The target is a glutathione S-transferase from Actinomycetes, possibly a single domain of it.

Target sequence: MHLCTTEEWDEALAAGERRPPSLSEAGFVHLSAPGQVHLPANRLYAGRCDMLLLWCDPDALGAEILWEPGVPGDPEAMRFPHLYGPLPAAAVTEVTSYAPGDDGRFPPIAQSST

Starting minibinder sequence: QPKIYTYAERLLEIRKLLRARGLSKAEIKRKRLRLYEEASRYARRARAAAGIRPGERRRVLFSEEELRRIAERVLRQ

This is the structural model for those sequences.
């Protein structure tokens, strides 16, 4: 999944793709698995109530995904998917609101597979 | 003929329908979270009806009539 603001998603819809600053600066778009997305949310967006989770079909992302440490200095075992290309709006299959819980922290996201 | 709509294409088509019903861009912007919730509900229902498991994030077909139903639900709130 991809974490962005409501305004950033609105821009991506109009453009047909998302090109965050990380794409030009580092060459990739930051993604997260559901069980880890709260880590970057709490690190980078503490207190924000306008965040969205963009759920993606991995077969539609179109660019290479490498599992790498999220930022320089992160443990080698703490890996996040990095998309080496723009995020196509067409790859997004669902959009959900994501906000801090009652304790002021973004909760982990459960993924069900039955 | 039914059309295949991605989730993003559905959101754009519903925004067109809302504009056609007289909503301003600012009114639609205020309804964005409601729109995402309703579109996501319909996507989950459509995946279930097609036998796609909840954890599978695959595209499903939406009819123009389903897009109109989503727009109406957004307007009722």
């Amino acid at each position: 999944m991809h974490l962005c603001t409501t305004e950033e998603w609105d821009e991506a819809l109009a453009a047909g793709e998302r090109r965050p600053p990380s794409l030009s600066e580092a060459g990739f778009v930051h993604l997260s698995a559901p069980g880890q997305v709260h880590l970057p949310a709490n690190r980078l967006y503490a207190g924000r109530c306008d965040m969205l989770l963009l759920w993606c079909d991995p077969d539609a992302l179109g660019a290479e995904i490498l599992w790498e440490p999220g930022v320089p200095g992160d443990p080698e075992a703490m890996r996040f998917p990095h998309l080496y290309g723009p995020l196509p709006a067409a790859a997004v299959t669902e959009v959900t609101s994501y906000a801090p819980g009652d304790d002021g922290r973004f909760p982990p996201i459960a993924q069900s597979s039955t | 003929q039914p059309k295949i709509y991605t989730y993003a294409e559905r959101l754009l088509e519903i925004r067109k329908l809302l504009r056609a019903r007289g909503l301003s861009k600012a009114e639609i912007k205020r309804k964005r979270l409601r729109l995402y919730e309703e579109a996501s509900r319909y996507a989950r229902r459509a995946r279930a009806a097609a036998g796609i498991r909840p954890g599978e994030r695959r595209r499903v077909l939406f009819s123009e009539e389903e897009l109109r139903r989503i727009a109406e639900r957004v307007l009722r709130q």

All structures and binding outcomes here are computed predictions, and none has been measured.

The first mutant combines T6V, L11Q and Y36K and is predicted to diminish binding relative to the starting design. It removes a hydroxyl from a binder loop and puts polar side chains in place of hydrophobic ones in helices 1 and 2. Neither design can be placed reliably on the target, so contacts cannot explain the difference. The starting design remains the baseline.

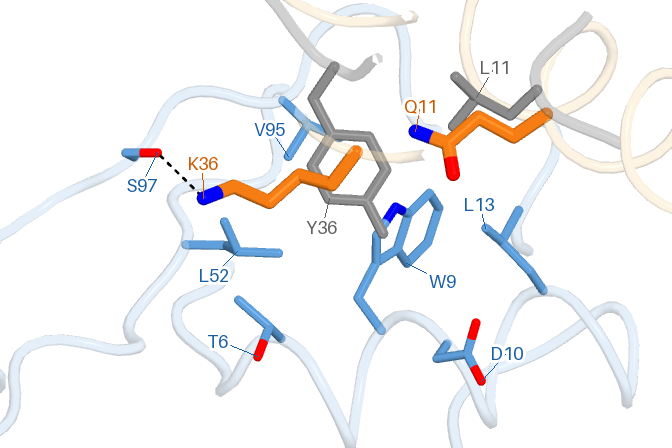
Y36K and L11Q, with old side chains in gray, new ones in orange, and target residues including Trp9, Leu13, Leu52 and Val95 in blue. Dashes in these pictures mark polar contacts in a single prediction; the text follows the consensus of the predictions, so the two can differ.

Together, L18M, S40N and R59V are predicted to boost binding. The binder now settles into a defined position. Its Asn40, in helix 2, rests against target Glu94 and hydrogen-bonds to the backbone of target Val95. Its loop residue Val59 makes a backbone hydrogen bond to target Asp57 and lies against target Asp57 and Ala91, while Met18 in helix 1 has no lasting contact. Asparagine's longer reach and valine's compact, nonpolar shape may both help, but their effects cannot be separated. All three substitutions enter the baseline.

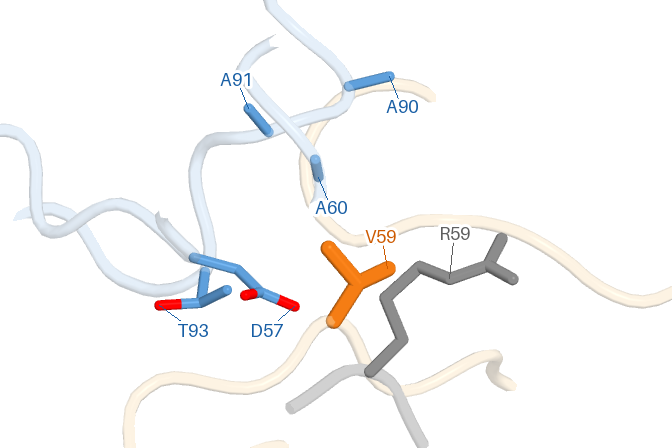
R59V beside target Asp57, Ala60, Ala90, Ala91 and Thr93.

R47W, in helix 2, is predicted to be damaging. Binder Arg47 hydrogen-bonds to the backbone of target Thr93 and forms a salt bridge with target Glu94; with tryptophan, the binder's placement becomes uncertain. The rigid, neutral indole cannot supply the charge and probably fits poorly against this strand. Arg47 stays.

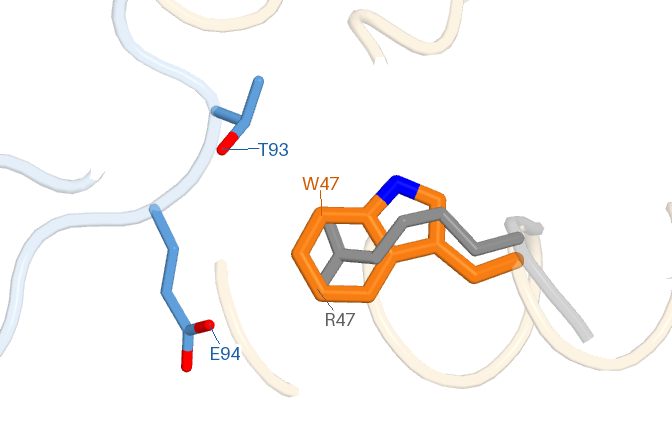
R47W with target Thr93 and Glu94.

A mutant carrying Q1S, R34I and R76A is predicted to be advantageous and becomes the baseline. These positions, at the binder's N-terminus and in helices 2 and 3, make no sustained contact with the target before or after. Removing two positive charges may affect the binder itself, but the contacts do not explain the gain.

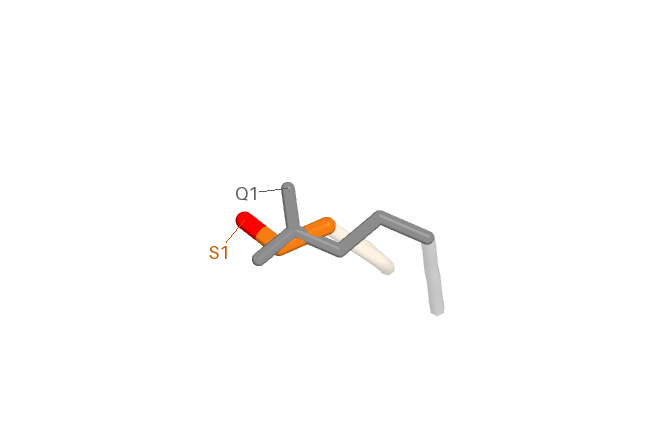
Q1S, with no target residue near enough to draw.

R15M, in helix 1, is predicted to boost binding greatly. Binder Arg15 forms a salt bridge with target Asp10, whereas Met15 only grazes target Asp10 and Leu13. Salt bridges from binder Lys29 and Arg32 to target Glu7 also disappear. An uncharged, flexible side chain may be better suited to the vicinity of target Leu13, although such light contact hardly accounts for so large an effect. Met15 is carried forward.

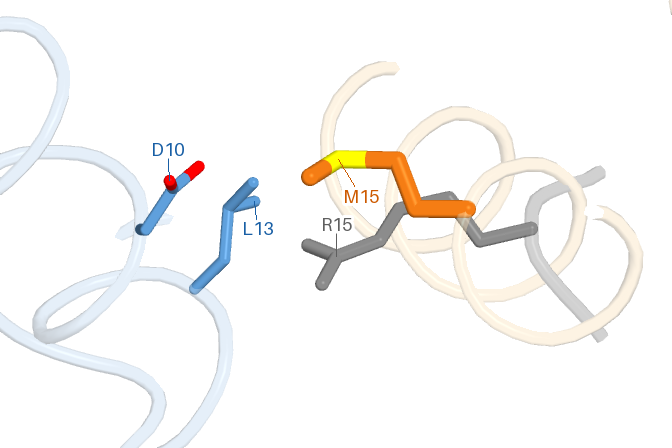
R15M next to target Asp10 and Leu13.

R47Y is predicted to be advantageous. Binder Tyr47 gives up arginine's salt bridge with target Glu94, but keeps a hydrogen bond to the backbone of target Thr93 and now also lies against that residue. Elsewhere, binder Arg57 meets target Cys56 and binder Val59 regains target Ala91. Binder Tyr36 leaves target Trp9, and binder Arg58 loses its salt bridges to target Asp57 and Asp59. Positive charge thus seems dispensable at position 47, where tyrosine plausibly offers a ring and a well-placed hydrogen-bond donor in a shape that tryptophan cannot match. Tyr47 joins the baseline.

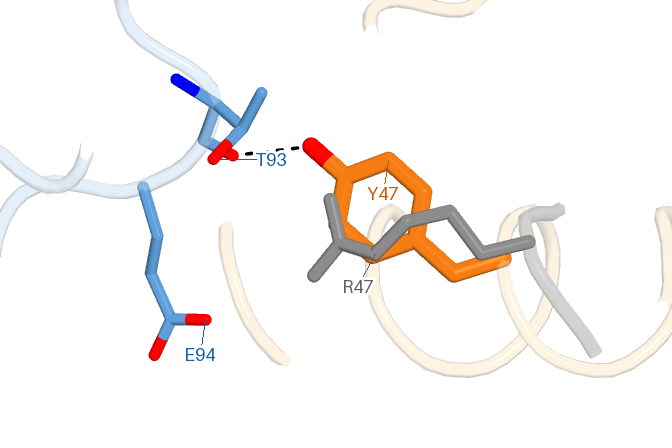
R47Y alongside target Thr93 and Glu94.

Combining K3R, T6N and Y47W is predicted to diminish binding sharply. In the binder's N-terminal loop, position 3 stays off the target and Asn6 retains the contact with target Ala90. Binder Trp47 still touches target Thr93 but lacks the backbone hydrogen bond, and binder Arg57 parts from target Cys56. New contacts from binder Leu11, Tyr36 and Arg58 to target Leu13, Trp9 and Asp57, respectively, do not compensate. The missing hydrogen bond is a plausible cause, though it is not isolated here. The baseline is unchanged.

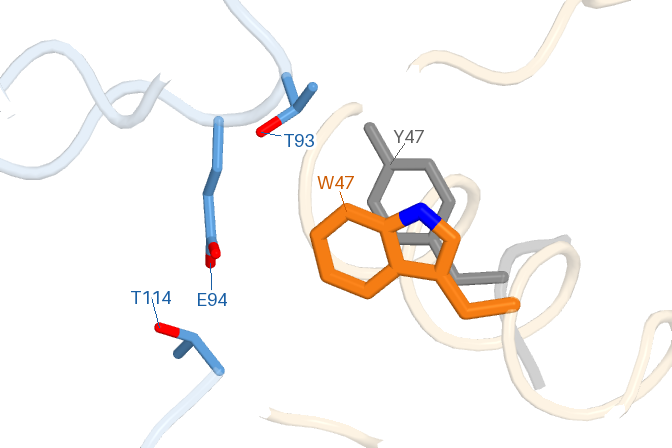
Y47W with target Thr93, Glu94 and Thr114.

A43V, in helix 2, is predicted to be severely damaging and is dropped. Binder Ala43 has no persistent target contact, and valine merely brushes target Thr93. One helical turn away, however, Tyr47 loses both its hydrogen bond and its packing with that same threonine. Binder Thr6 also leaves target Ala90, while binder Tyr36 returns to target Trp9. The small alanine probably gives the helix room to approach the target strand, which a branched side chain would obstruct.

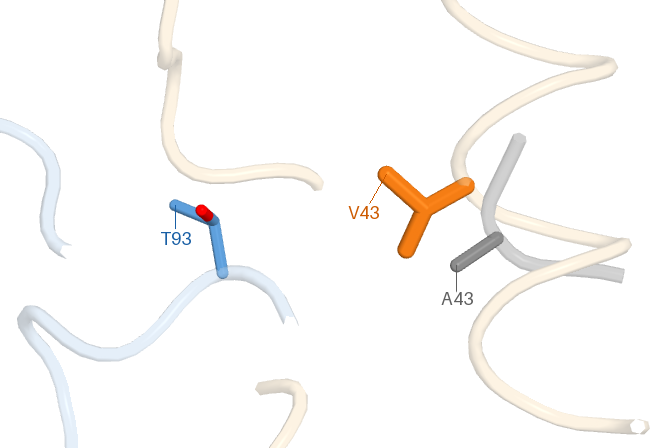
A43V near target Thr93.

Y7N, in helix 1, is predicted to diminish binding. Binder Tyr7 stretches along target Val92, Thr93, Glu94 and Val95 and hydrogen-bonds to the Val95 backbone. Asparagine reaches only Thr93, bonding to that backbone instead. Binder Thr6, Ala8 and Tyr47 lose their packing against target Ala90, Ala89 and Thr93, while binder Leu11, Arg32 and Tyr36 pick up contacts with target Leu13, Asp10 and Trp9. A short amide apparently cannot replace the ring's broad coverage of the strand, and Tyr7 is retained.

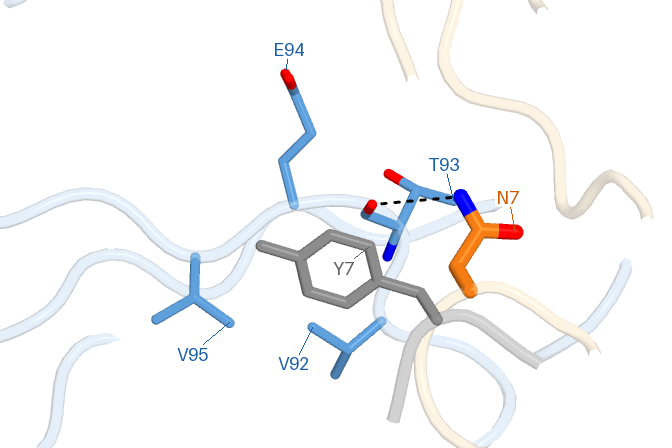
Y7N beside target Val92, Thr93, Glu94 and Val95.

With T6N, A26G and A43V together, binding is predicted to diminish greatly. Binder Asn6 still meets target Ala90, and Gly26 has no stable target contact, though glycine may loosen helix 2. As with A43V alone, binder Val43 skims target Thr93, Tyr47 loses its hold there, and binder Tyr36 gains target Trp9. Binder Arg57 also loses target Cys56. The repeated pattern points to valine without clearing the other two substitutions, and none is kept.

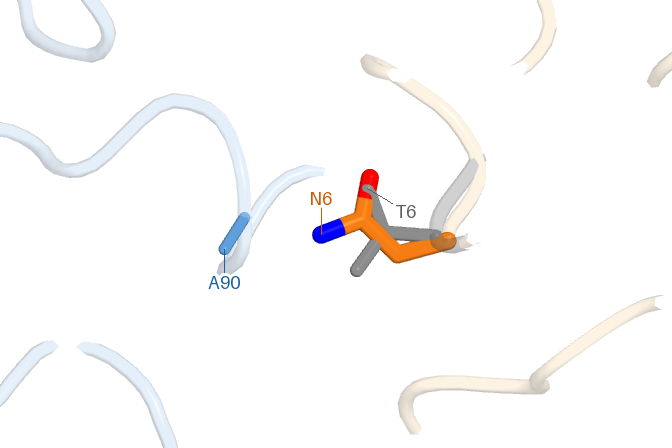
T6N next to target Ala90.

E64L, in helix 3, is predicted to be highly damaging. Neither side chain engages the target, and the only change at the interface is that binder Tyr36 comes to rest on target Trp9. Exchanging a charge for a hydrophobic group might disturb the binder's own fold, but the contacts leave the result unexplained. The baseline keeps Glu64.

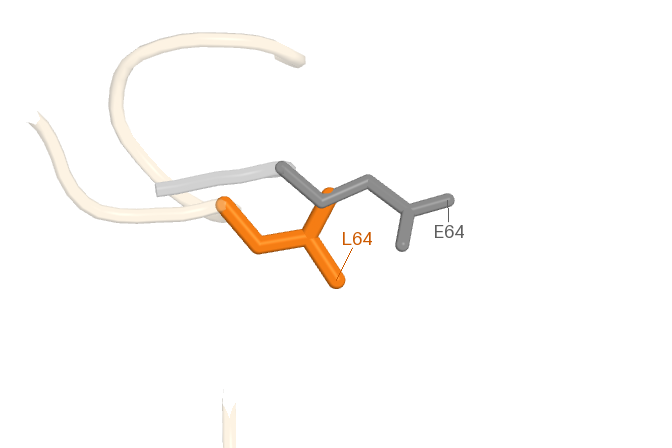
E64L, with no target residue within drawing distance.

The mutant bearing Y47W, R53P and E66D is predicted to diminish binding substantially and is set aside. Binder Trp47 again lies against target Thr93 without the hydrogen bond. Binder positions 53, in a loop, and 66, in helix 3, remain out of steady contact, although proline could reshape the loop. Binder Thr6, Arg57 and Val59 lose target Ala90, Cys56 and Ala91, and binder Tyr36 gains target Trp9. Binder Arg58 recovers its salt bridges to target Asp57 and Asp59, which suggests that these charge pairs are a poor guide to overall fit.

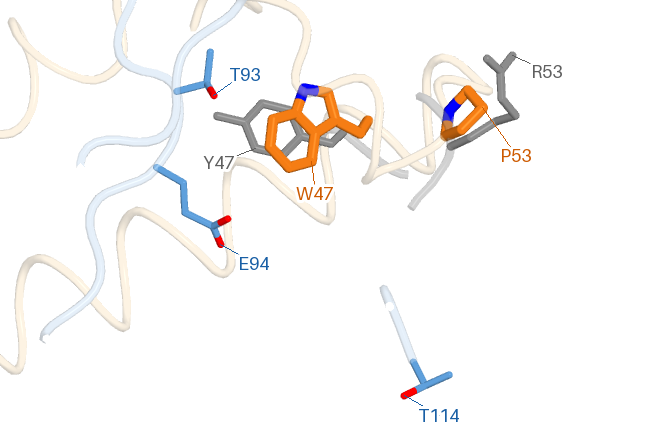
Y47W and R53P, shown with target Thr93, Glu94 and Thr114.

Y36L, R53M and V59M are jointly predicted to be very damaging. Binder Tyr36 spans target Leu52 and Val95, whereas the smaller leucine reaches only Val95. Binder Met59 preserves the backbone hydrogen bond to target Asp57 but loses valine's close fit against target Asp57 and Ala91. Binder Met53 finds no regular partner, and the contacts of binder Thr6 and Arg57 with target Ala90 and Cys56 vanish. Shape may matter as much as hydrophobicity at positions 36 and 59, though neither is tested alone. The baseline stands.

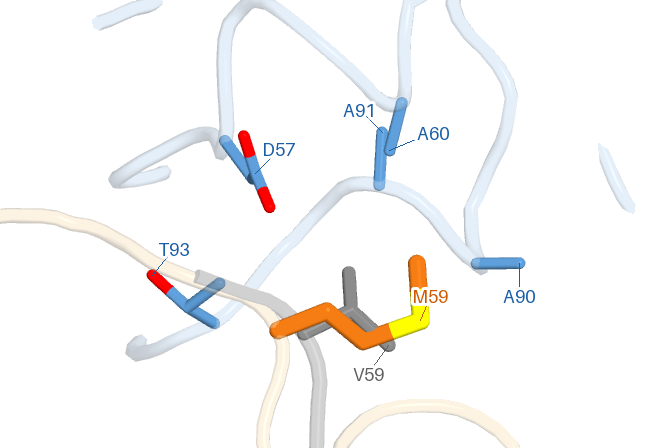
V59M among target Asp57, Ala60, Ala90, Ala91 and Thr93.

E65A is predicted to diminish binding steeply, so Glu65 stays. This helix 3 position makes no consistent target contact with either residue, and binder Tyr36 once more gains target Trp9. Alanine generally suits helices, so the lost charge may be what matters, but the interface offers no clear explanation.

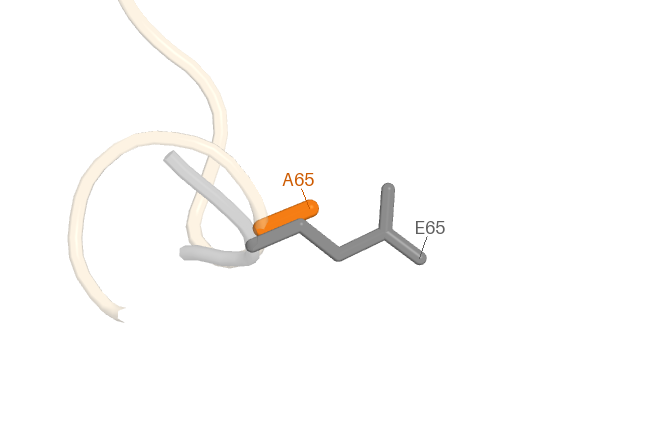
E65A, with no target residue close enough to appear.

The combination of A8M, K29R and R57L is predicted to be strongly damaging and is not adopted. In the baseline, binder Ala8 nestles against target Trp9 and Ala89, and binder Lys29 is again paired with target Glu7. Binder Arg57 lies along target Trp55 and Cys56 while forming a salt bridge with target Glu94. The mutant has no dependable binding geometry. Methionine may overfill the alanine's space and leucine cannot make arginine's salt bridge, while K29R at least conserves charge. Their individual shares are unknown.

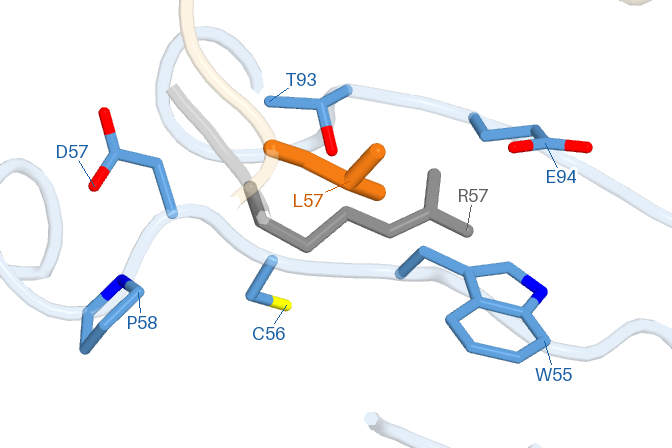
R57L with target residues including Trp55, Cys56 and Glu94.

T6V, N40R and R53H together are predicted to diminish binding greatly. The model no longer seats the binder with any certainty. In the baseline, binder Thr6 touches target Ala90, binder Asn40 fits against target Glu94 and bonds to the Val95 backbone, and binder Arg53 has no steady partner on the target. Arginine may be too long for the space at position 40, but the other substitutions could contribute. All three are discarded.

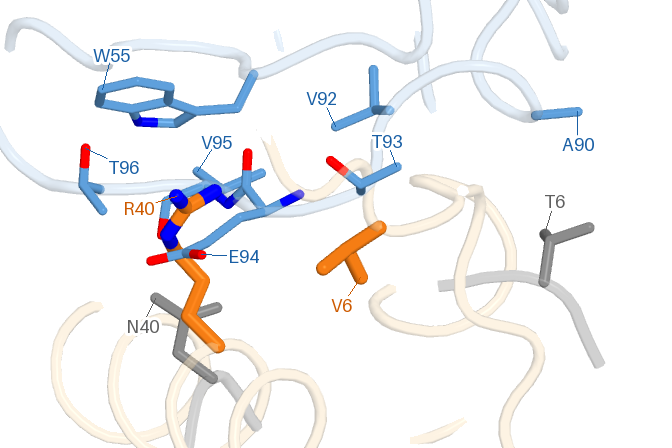
N40R and T6V, overlaid on the baseline's pose, with target residues including Ala90, Glu94 and Val95.

N40Y alone is predicted to be severely damaging. Binder Asn40's contacts with target Glu94 and Val95 give way to a complex with no well-defined arrangement. A short amide can satisfy a strand's backbone at close range, whereas an aromatic ring probably holds the helix away. The baseline retains Asn40.

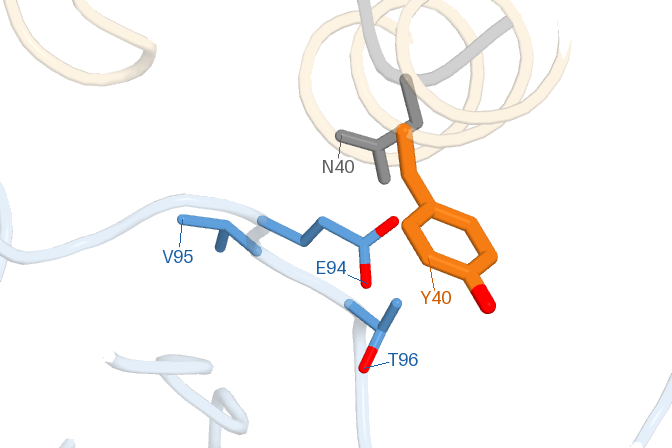
N40Y beside target Glu94, Val95 and Thr96.

For N40I, R57K and R58K combined, binding is predicted to diminish sharply, and the baseline is kept. The binder's position is again unresolved. Isoleucine has no side-chain group to bond with the backbone of target Val95. Lysine conserves charge at both loop positions but lacks the flat guanidinium that may help binder Arg57 lie against target Trp55 and Cys56. Binder Arg58 has only glancing contact with target Asp57 and Thr93, making the other two positions likelier causes.

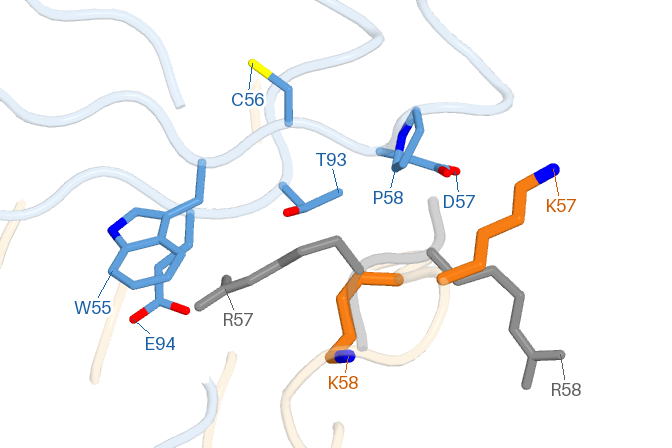
R57K and R58K near target Trp55, Cys56, Asp57, Pro58, Thr93 and Glu94.

On its own, T6N is predicted to be highly damaging. Binder Thr6, just ahead of helix 1, sits against target Ala90; asparagine loses that contact, and binder Tyr36 gains target Trp9. Threonine's methyl group may suit the small nonpolar alanine. However, Asn6 keeps the contact in two earlier mutants that also fare badly, so its loss may be only part of the explanation. Thr6 is retained.

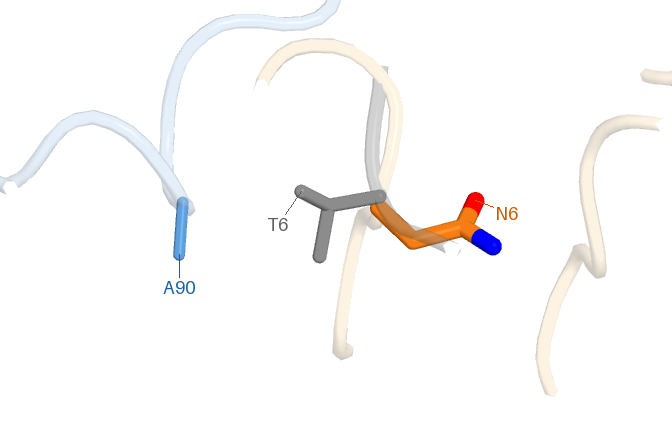
T6N shown with target Ala90.

The best design overall is the baseline established by R47Y, carrying Q1S, R15M, L18M, R34I, S40N, R47Y, R59V and R76A. It is predicted to bind far better than the starting design, with a confidently modelled interface.

Final sequence: SPKIYTYAERLLEIMKLMRARGLSKAEIKRKRLILYEEANRYARRAYAAAGIRPGERRVVLFSEEELRRIAERVLAQ

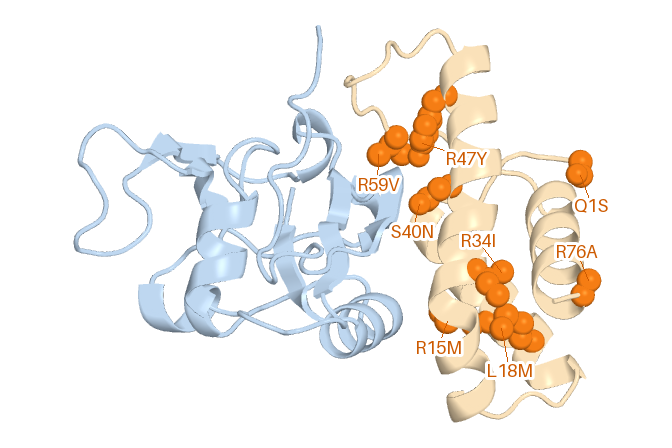
The whole final complex, with the target in pale blue, the binder in pale orange and side chains that differ from the start as orange spheres.

The predictions favor a binder that engages the target strand from Thr93 to Val95 with side chains that both pack against it and hydrogen-bond to its backbone: tyrosines at binder positions 7 and 47 and a compact asparagine at 40. Around these, small binder residues (Thr6, Ala8 and Val59) meet target Ala89 to Ala91, binder Leu11 covers target Trp9, and binder Tyr36 spans target Leu52 and Val95. Binder Lys29 and Arg32 pair with target Glu7 and Asp10, and binder Arg44 and Arg57 with target Glu94, with Arg57 also lying along target Trp55 and Cys56.

Additional salt bridges are not always predicted to help, since methionine at binder position 15 and tyrosine at 47 both outperform arginine. The predictions disfavor tryptophan at 47, tyrosine at 40, valine in place of the small Ala43, and asparagine at 6 or 7. They also favor keeping binder Glu64 and Glu65, even though neither has a lasting contact with the target.